The target is a DUF2200 domain-containing protein from Rhodobacterales, possibly just one domain of it: MAGTKSTRETFAKMSFAKVYPMYLQKVEKKGRTLDELHAVITWLTGYDDDQIQGLINEDATFETVFDHADLNPNASLITGVICGYRVEDIDDPLIQQVRYLDKLVDELAKGRAMGKILR

The starting design is a 76-residue minibinder: MTKKEKLEKLKKYLSEEKEFSFEKIMLRAEYMVNSYFDDFNEEIIKEILDYVRKNFPEVSEEELKKLEKKLKILLN

The predicted pose of the binder on its target:
């Protein structure tokens, strides 16, 4: 369910620092690397490695992450299903931006080539 | 990690919620399952439901059934 106030608040308040090691675990168990995870985060958000670490260190929420991000203009080319929902059909911009990241991480874990992931 | 260690990590992450929220429990479970549980199954679903029942006694059995249904979507 996208677009409800409660659902948006839940995504907005999630800790990036708590989720980041889950992303890393997901990709590393499939043979991908930390450098590839950071390349995905950088492509989507514009943050460099030092900024990513800063967001972790400050326990930034996903709201903060995406409020300060320089969102890739090609993010809207990200389509497909994650956790039962089509990403392109999500109405709430913040929920959609978080699910864009989730989708890219999923593509890493499924072995998709970096040149195809980074649209 | 062992199955027991994965379950302990999941319960620790769920325990950071002081008030029951269907959305928060479900979202946290999604991230944990997608990251740590190649062996996700109905036994683990039961562990999640038992945790919620124990720690949020105000939650009705109807809400627990809705949560169970959503968690089953994560089964492969």
């Amino acid at each position: 369910m996208a677009g409800t106030k409660s659902t948006r608040e839940t995504f907005a308040k999630m800790s990036f620092a708590k989720v980041y090691p889950m992303y890393l675990q997901k990709v590393e168990k499939k043979g991908r690397t930390l450098d590839e995870l950071h390349a995905v985060i950088t492509w989507l958000t514009g943050y460099d490695d030092d900024q990513i670490q800063g967001l972790i260190n400050e326990d930034a929420t996903f709201e903060t992450v995406f409020d300060h991000a320089d969102l890739n203009p090609n993010a809207s080319l990200i389509t497909g299903v994650i956790c039962g929902y089509r990403v392109e059909d999500i109405d709430d911009p913040l929920i959609q931006q978080v699910r864009y990241l989730d989708k890219l991480v999923d593509e890493l874990a499924k072995g998709r080539a970096m040149g195809k992931i980074l649209r | 990690m062992t199955k027991k260690e994965k379950l302990e990590k999941l319960k620790k992450y769920l325990s950071e919620e002081k008030e029951f929220s269907f959305e928060k429990i479900m979202l946290r479970a999604e991230y944990m399952v997608n990251s740590y549980f190649d062996d996700f199954n109905e036994e683990i679903i039961k562990e999640i439901l038992d945790y919620v029942r124990k720690n949020f006694p105000e939650v009705s059995e109807e809400e627990l059934k809705k949560l169970e249904k959503k968690l089953k979507i994560l089964l492969n």

The site is mostly helical. The target's Phe11, Met14, Val19, Met22 and Tyr23 offer a largely hydrophobic surface, with charges nearby at Lys18, Lys29, Arg99 and Asp102, while one loop presents Cys83, Gly84 and Tyr85. The binder meets it chiefly with helix 2, helped by helices 1 and 4 and two loop residues.

All the structures and outcomes here come from computation, and none from an assay. Each mutant is built on, and compared with, the best design so far, the incumbent.

What happens when the binder takes Met26 to Ile and Leu27 to Phe? Both sit in helix 2, where Met26 makes no lasting contact and Leu27 lies against the target's Thr10, Phe11 and Met14. Computed binding goes down sharply. Phe27 keeps Phe11 and reaches Arg99 but loses Thr10 and Met14, and Ile26 stays out of the interface. The flat ring may fit less well than leucine, though Ile26 could share the blame.

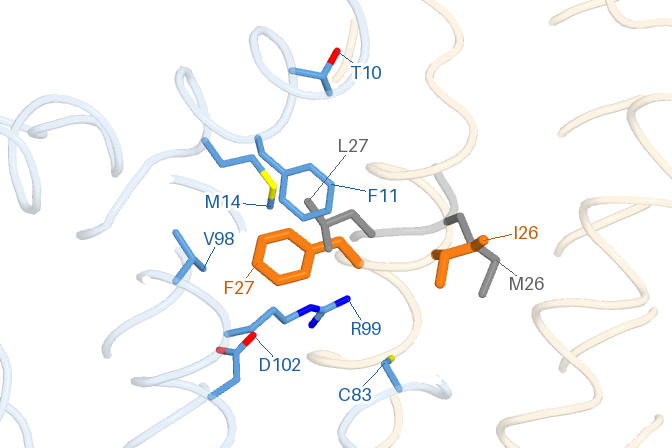
Met26 to Ile and Leu27 to Phe near the target's Thr10, Phe11, Met14 and Arg99, with old side chains gray, new ones orange and target residues blue. Dashes in these pictures mark polar contacts in a single prediction; the text goes by what most predictions agree on, which may be fewer bonds.

How about Leu27 to Met with Tyr31 to Phe? Tyr31, a helical turn along from Leu27, touches the target's Met14, Val19, Tyr23 and Asp102, and hydrogen-bonds to that aspartate. The mutant ranks far lower, and its position on the target is uncertain. Phenylalanine lacks the hydroxyl for that bond and methionine is more flexible than leucine, so either could be responsible.

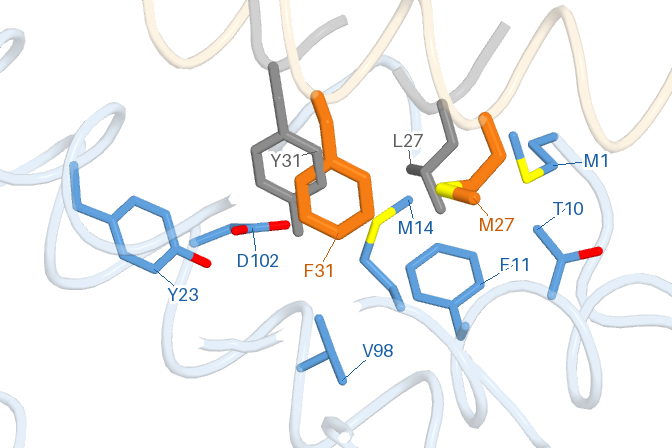
Leu27 to Met and Tyr31 to Phe, with the target's Phe11, Met14, Tyr23 and Asp102.

What does Glu16 to Trp do? This binder loop residue forms a salt bridge with the target's Lys18. Predicted affinity decreases steeply, and no reliable arrangement of the complex emerges. Tryptophan is bulky and cannot pair charges with lysine, and both properties may count against it.

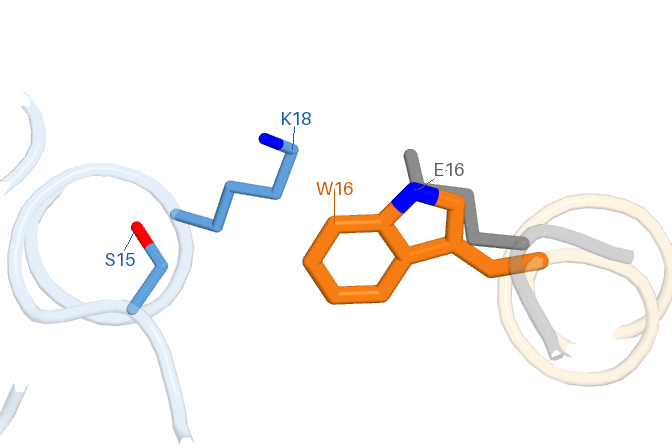
Glu16 to Trp beside the target's Ser15 and Lys18.

Where do Leu27 to Tyr and Tyr36 to Ile lead? Leu27 rests on the target's Phe11 and Met14, and Tyr36, at the end of helix 2, leans on its Gln25. The pair scores far below the incumbent, with a placement too doubtful to read contacts from. A ring may again be awkward at 27, but losing the broad face of Tyr36 could matter too.

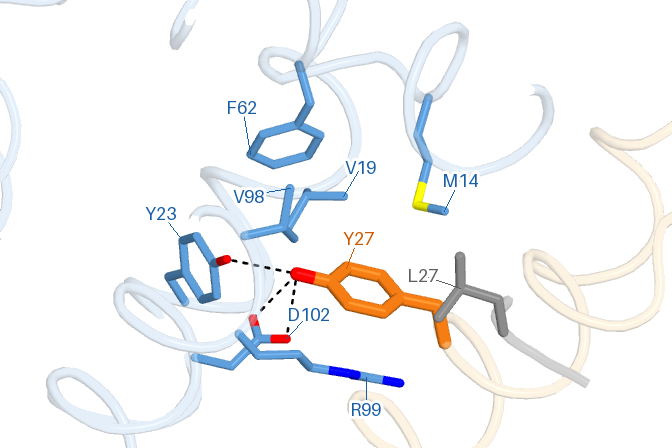
Leu27 to Tyr, with the target's Met14, Val19, Tyr23 and Arg99.

What comes of Glu23 to Gln? Early in helix 2, Glu23 touches the target's Thr10. Computed binding stays about level. Gln23 keeps Thr10 and adds Thr7. Elsewhere, the binder's Asp38 gains a salt bridge to target Lys30 and Leu74 meets Cys83, while Lys24 leaves Thr10 and Lys70 loses its hydrogen bond to Tyr85. Facing neutral threonines, position 23 seems not to need a charge.

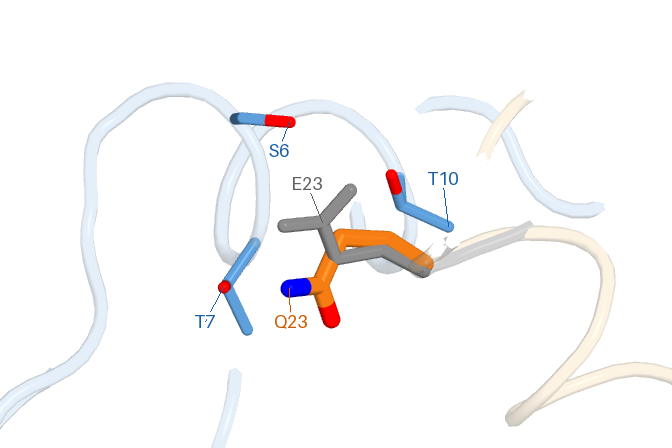
Glu23 to Gln near the target's Ser6, Thr7 and Thr10.

And Glu19 to Asp together with Ser35 to Ala? Glu19 is in a binder loop with no regular target partner. Ser35, in helix 2, touches the target's Met22 and hydrogen-bonds to its backbone, while its own backbone bonds to Lys29. Predicted affinity increases, and this mutant becomes the incumbent, carrying both mutations forward.

Ala35 gives up the bond to Met22 but still nestles against that residue, adds Gln25 and keeps the Lys29 bond. Asp19 finds no partner, and binder Lys24 slips off Thr10. Alanine favors helices and has no hydroxyl to strip of water, which may explain the gain, but neither mutation is tested alone.

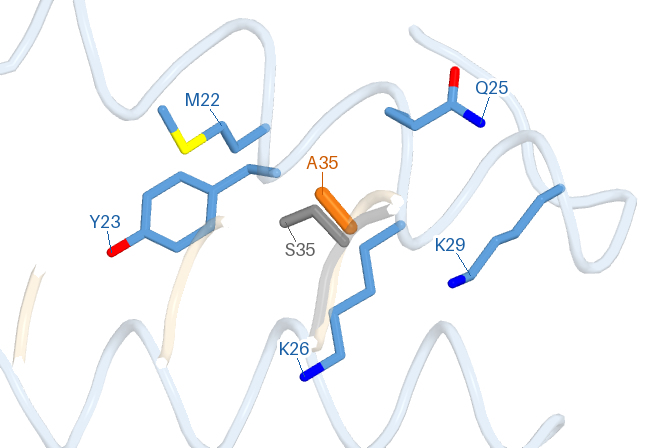
Ser35 to Ala among the target's Met22, Gln25 and Lys29.

What is the effect of Ile73 to Glu? From helix 4, Ile73 just brushes the target's Cys83 and Gly84. The mutant ranks lower. Glu73 holds no contact, and although binder Glu23 gains hydrogen bonds to Thr7, Lys70 lets go of the target's Tyr85 and Asn34 of its Lys26. A charge may be a poor match for this uncharged stretch of loop.

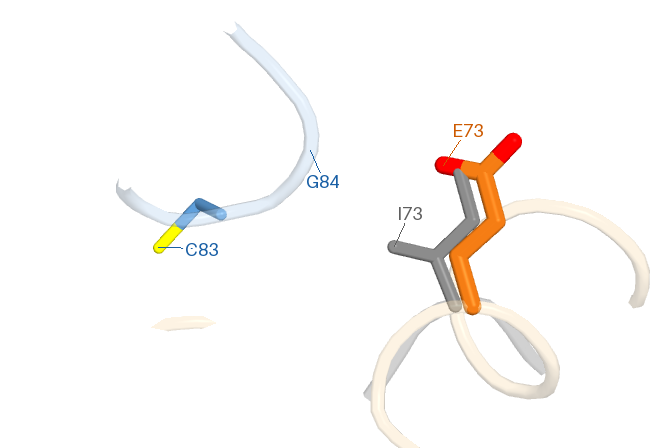
Ile73 to Glu opposite the target's Cys83 and Gly84.

How do Glu30 to Pro and Lys70 to Gln fare? Glu30, midway along helix 2, touches the target's Cys83 and forms a salt bridge with Arg99, while Lys70 in helix 4 hydrogen-bonds to Tyr85. Together they are expected to reduce affinity greatly. Pro30 retains only Cys83, and Gln70 merely grazes Cys83 and Tyr85. Two polar links vanish, and proline may also distort the helix, so the cause cannot be narrowed down.

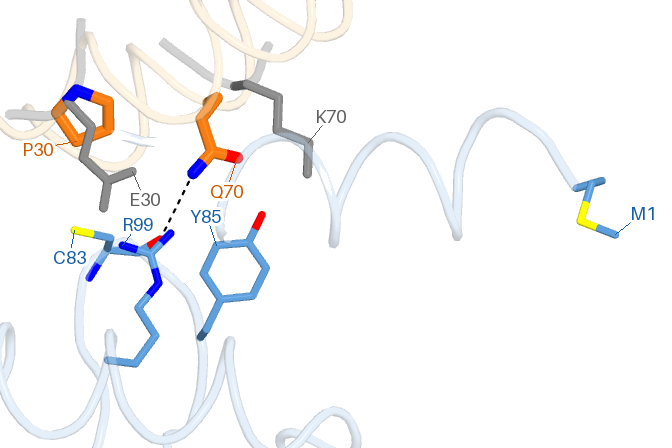
Glu30 to Pro and Lys70 to Gln, with the target's Cys83, Tyr85 and Arg99.

What if Glu16 to Asp is combined with Tyr31 to His? The old residues supply the salt bridge to the target's Lys18 and the ring that spans Met14, Val19, Tyr23 and Asp102. The mutant scores far below the incumbent and cannot be placed with confidence. Aspartate keeps the charge with less reach, and histidine is smaller and more polar than tyrosine, so both may fall short of their partners.

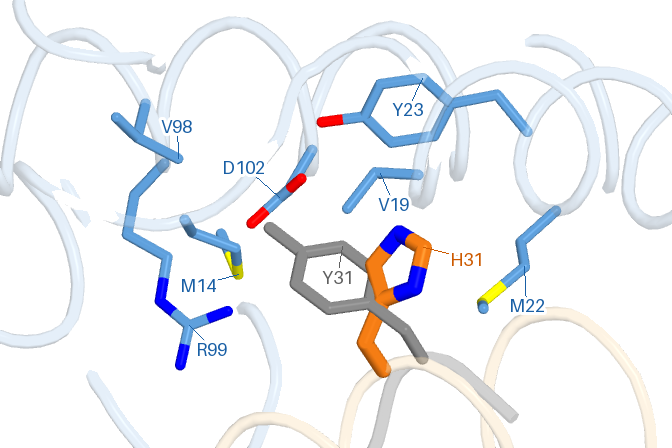
Tyr31 to His, laid onto the incumbent's pose, with the target's Met14, Val19, Tyr23 and Asp102.

What follows from Glu16 to Gln plus Lys70 to Trp? These replace the binder's partners for the target's Lys18 and Tyr85. Computed binding goes down. Gln16 only skims Lys18, and Trp70 lies against Cys83 without the Tyr85 hydrogen bond. The new ring contact apparently does not make up for the lost polar links.

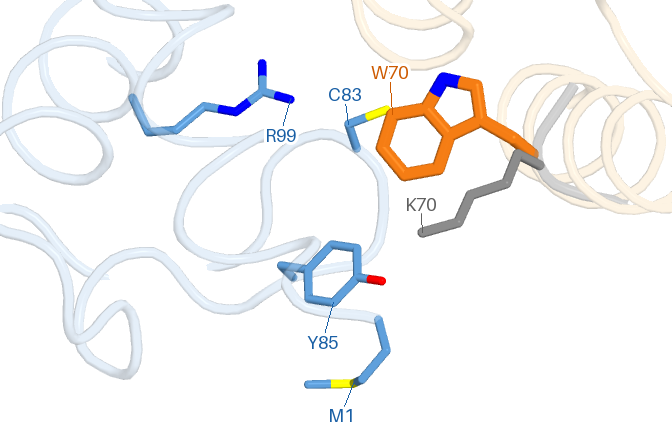
Lys70 to Trp near the target's Cys83, Tyr85 and Arg99.

What does Leu27 to Gly bring? In the incumbent, this leucine covers the target's Phe11 and Met14. Predicted affinity decreases heavily, leaving no trustworthy picture of the complex. With no second mutation involved, the loss belongs to position 27. Glycine probably leaves the hydrophobic patch bare and may loosen helix 2 as well.

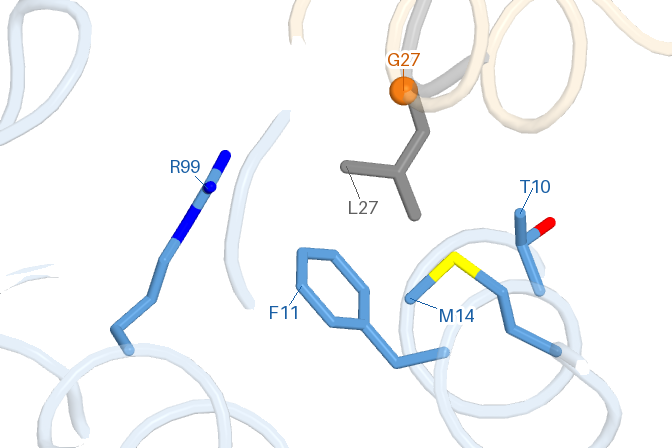
Leu27 to Gly, laid onto the incumbent's pose, with the target's Thr10, Phe11 and Met14.

How does Glu16 to Gln do by itself? It keeps the length of the side chain that pairs with the target's Lys18 while removing its charge. The mutant ranks lower. The salt bridge fades to a faint touch, which suggests that the charge itself matters. This mutation could account for the earlier decline without any contribution from Trp70.

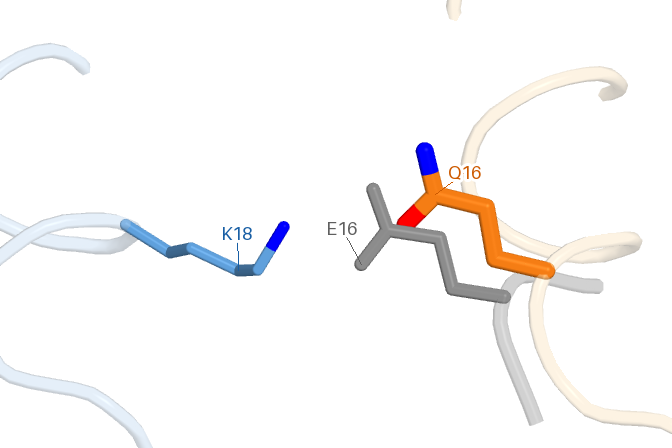
Glu16 to Gln facing the target's Lys18.

What about Leu74 to Val? This helix 4 residue makes only glancing contact with the target's Cys83. The mutant scores about even with the incumbent and is not kept. Val74 sits more fully against Cys83, and binder Lys70 gains a bond to that residue's backbone, while Glu23 loses its bond to the target's Ser6 and Ala35 leaves Gln25. These and other small shifts seem to cancel.

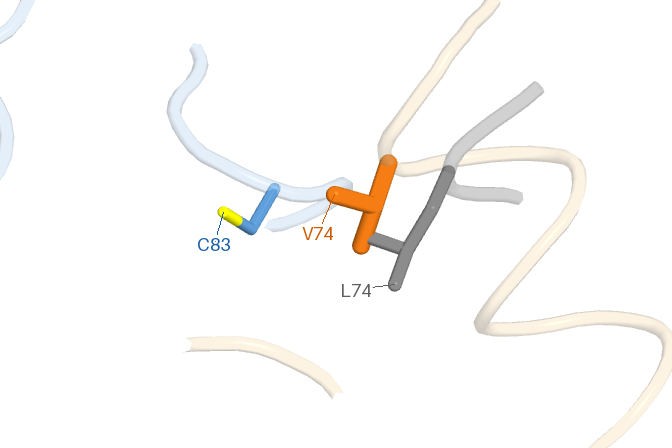
Leu74 to Val next to the target's Cys83.

And Glu23 to Asp? In the incumbent, Glu23 hydrogen-bonds to the target's Ser6 and touches Thr7 and Thr10. Predicted affinity is essentially unchanged, so Glu23 stays. Asp23 keeps Ser6 and Thr10 and hydrogen-bonds to both the side chain and backbone of Thr7, while binder Lys70 loses its bond to Tyr85. As with glutamine, this edge appears to accept different polar residues.

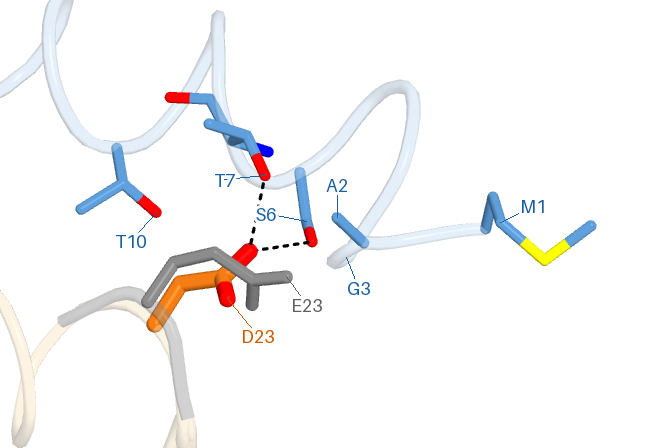
Glu23 to Asp with the target's Ser6, Thr7 and Thr10.

Where does Ile73 to Val land? The isoleucine sits at the fringe of the target's Cys83 and Gly84. The mutant ranks alongside the incumbent, which remains in place. Val73 makes the same light contacts. Set beside the glutamate result, this suggests that nonpolar character matters more here than one extra carbon.

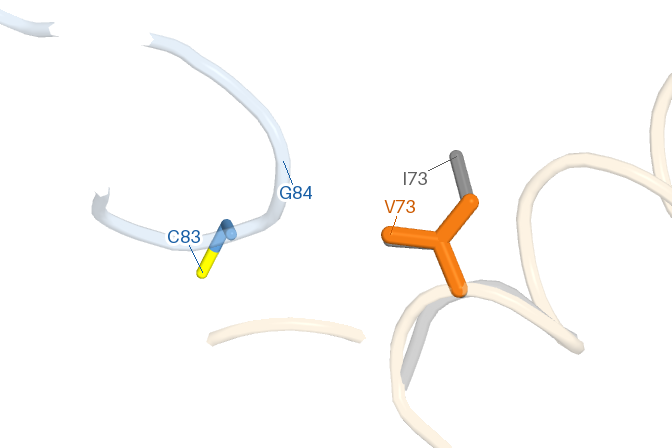
Ile73 to Val opposite the target's Cys83 and Gly84.

What happens with Leu27 to Phe and Tyr36 to Arg? The old side chains meet the target's Phe11 and Met14 at one spot and Gln25 at the other. Computed binding goes down a long way, and the binding mode is unresolved. Every mutant with a ring at 27 has fallen badly, though always with a second mutation. Here arginine might also be repelled by nearby target lysines.

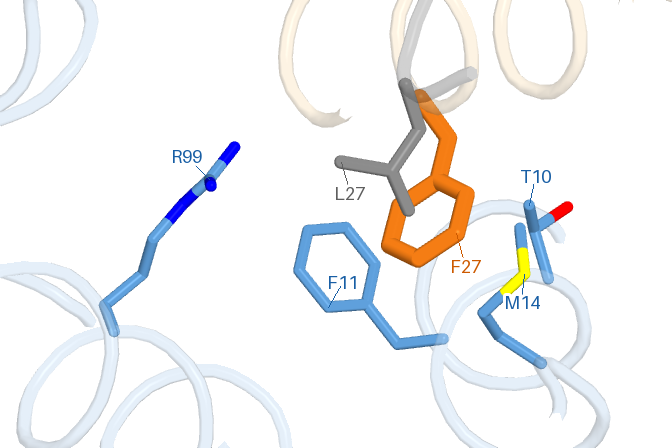
Leu27 to Phe with the target's Thr10, Phe11, Met14 and Arg99.

How do Leu27 to Ala and Met32 to Pro compare? Within helix 2, Leu27 contacts the target's Phe11 and Met14, and Met32 contacts its Met22. The mutant scores below the incumbent. Ala27 touches Thr10 and Phe11 but misses Met14, while Pro32 still meets Met22. Binder Glu23 loses its contacts, and Glu30 comes close to the like-charged Asp102. Thinner packing and a strained helix are both plausible causes, although the contacts do not explain why the drop is milder than with Gly27 alone.

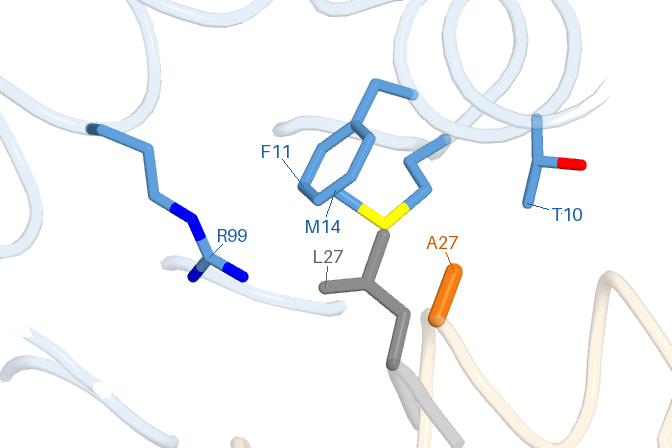
Leu27 to Ala with the target's Thr10, Phe11 and Met14.

What does Lys70 to Arg do? The lysine reaches from helix 4 to hydrogen-bond with the target's Tyr85. The mutation is expected to enhance affinity, and it joins the incumbent. Arg70 keeps that bond, lies against Tyr85 and adds a bond to the backbone of Cys83. Binder Tyr31 also gains Met22, and Leu74 settles against Cys83. Arginine's flat, multi-donor tip can engage two partners at once, which apparently outweighs its closeness to the target's positive Arg99.

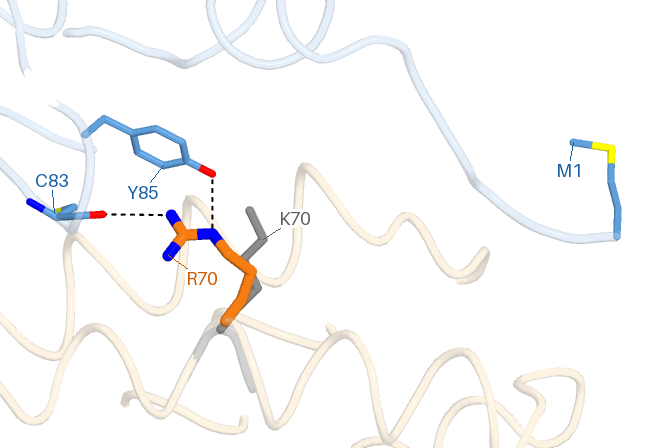
Lys70 to Arg with the target's Cys83 and Tyr85.

That mutant is the best overall. With Glu19 to Asp, Ser35 to Ala and Lys70 to Arg, it ranks far higher than the start and has a confidently predicted interface.

Its sequence is: MTKKEKLEKLKKYLSEEKDFSFEKIMLRAEYMVNAYFDDFNEEIIKEILDYVRKNFPEVSEEELKKLEKRLKILLN

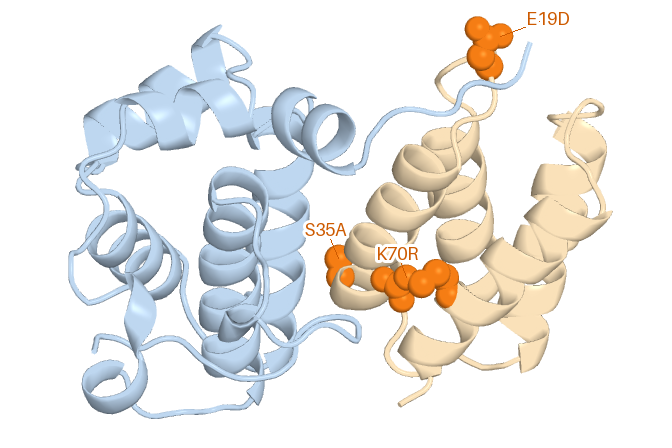
The final complex, with the target pale blue, the binder pale orange and the side chains that differ from the start as orange spheres.

For this target, the predictions favor an intact helix 2 with leucine at binder position 27, covering the target's Phe11 and Met14, and tyrosine at 31, filling the neighboring surface and bonding to Asp102. The case for Tyr31 rests on its contacts and on double mutants. Binder Tyr13, Met32 and Ala35 gather around the target's Met22, with alanine at 35 favored in company with Asp19, and Tyr36 covers Gln25.

Around this core, the predictions favor glutamate at 16 for the target's Lys18 and arginine at 70 for its Cys83 and Tyr85. The best design also retains salt bridges from Glu30 to target Arg99 and from Asp38 to target Lys29, though neither is tested alone. Position 23 tolerates glutamate, glutamine or aspartate, and 73 and 74 accept valine.

The clearest things to avoid are glycine at 27, loss of the charge at 16 and glutamate at 73. On the weaker evidence of double mutants, the predictions also discourage rings at 27, replacing Tyr31 or Tyr36, and proline within helix 2.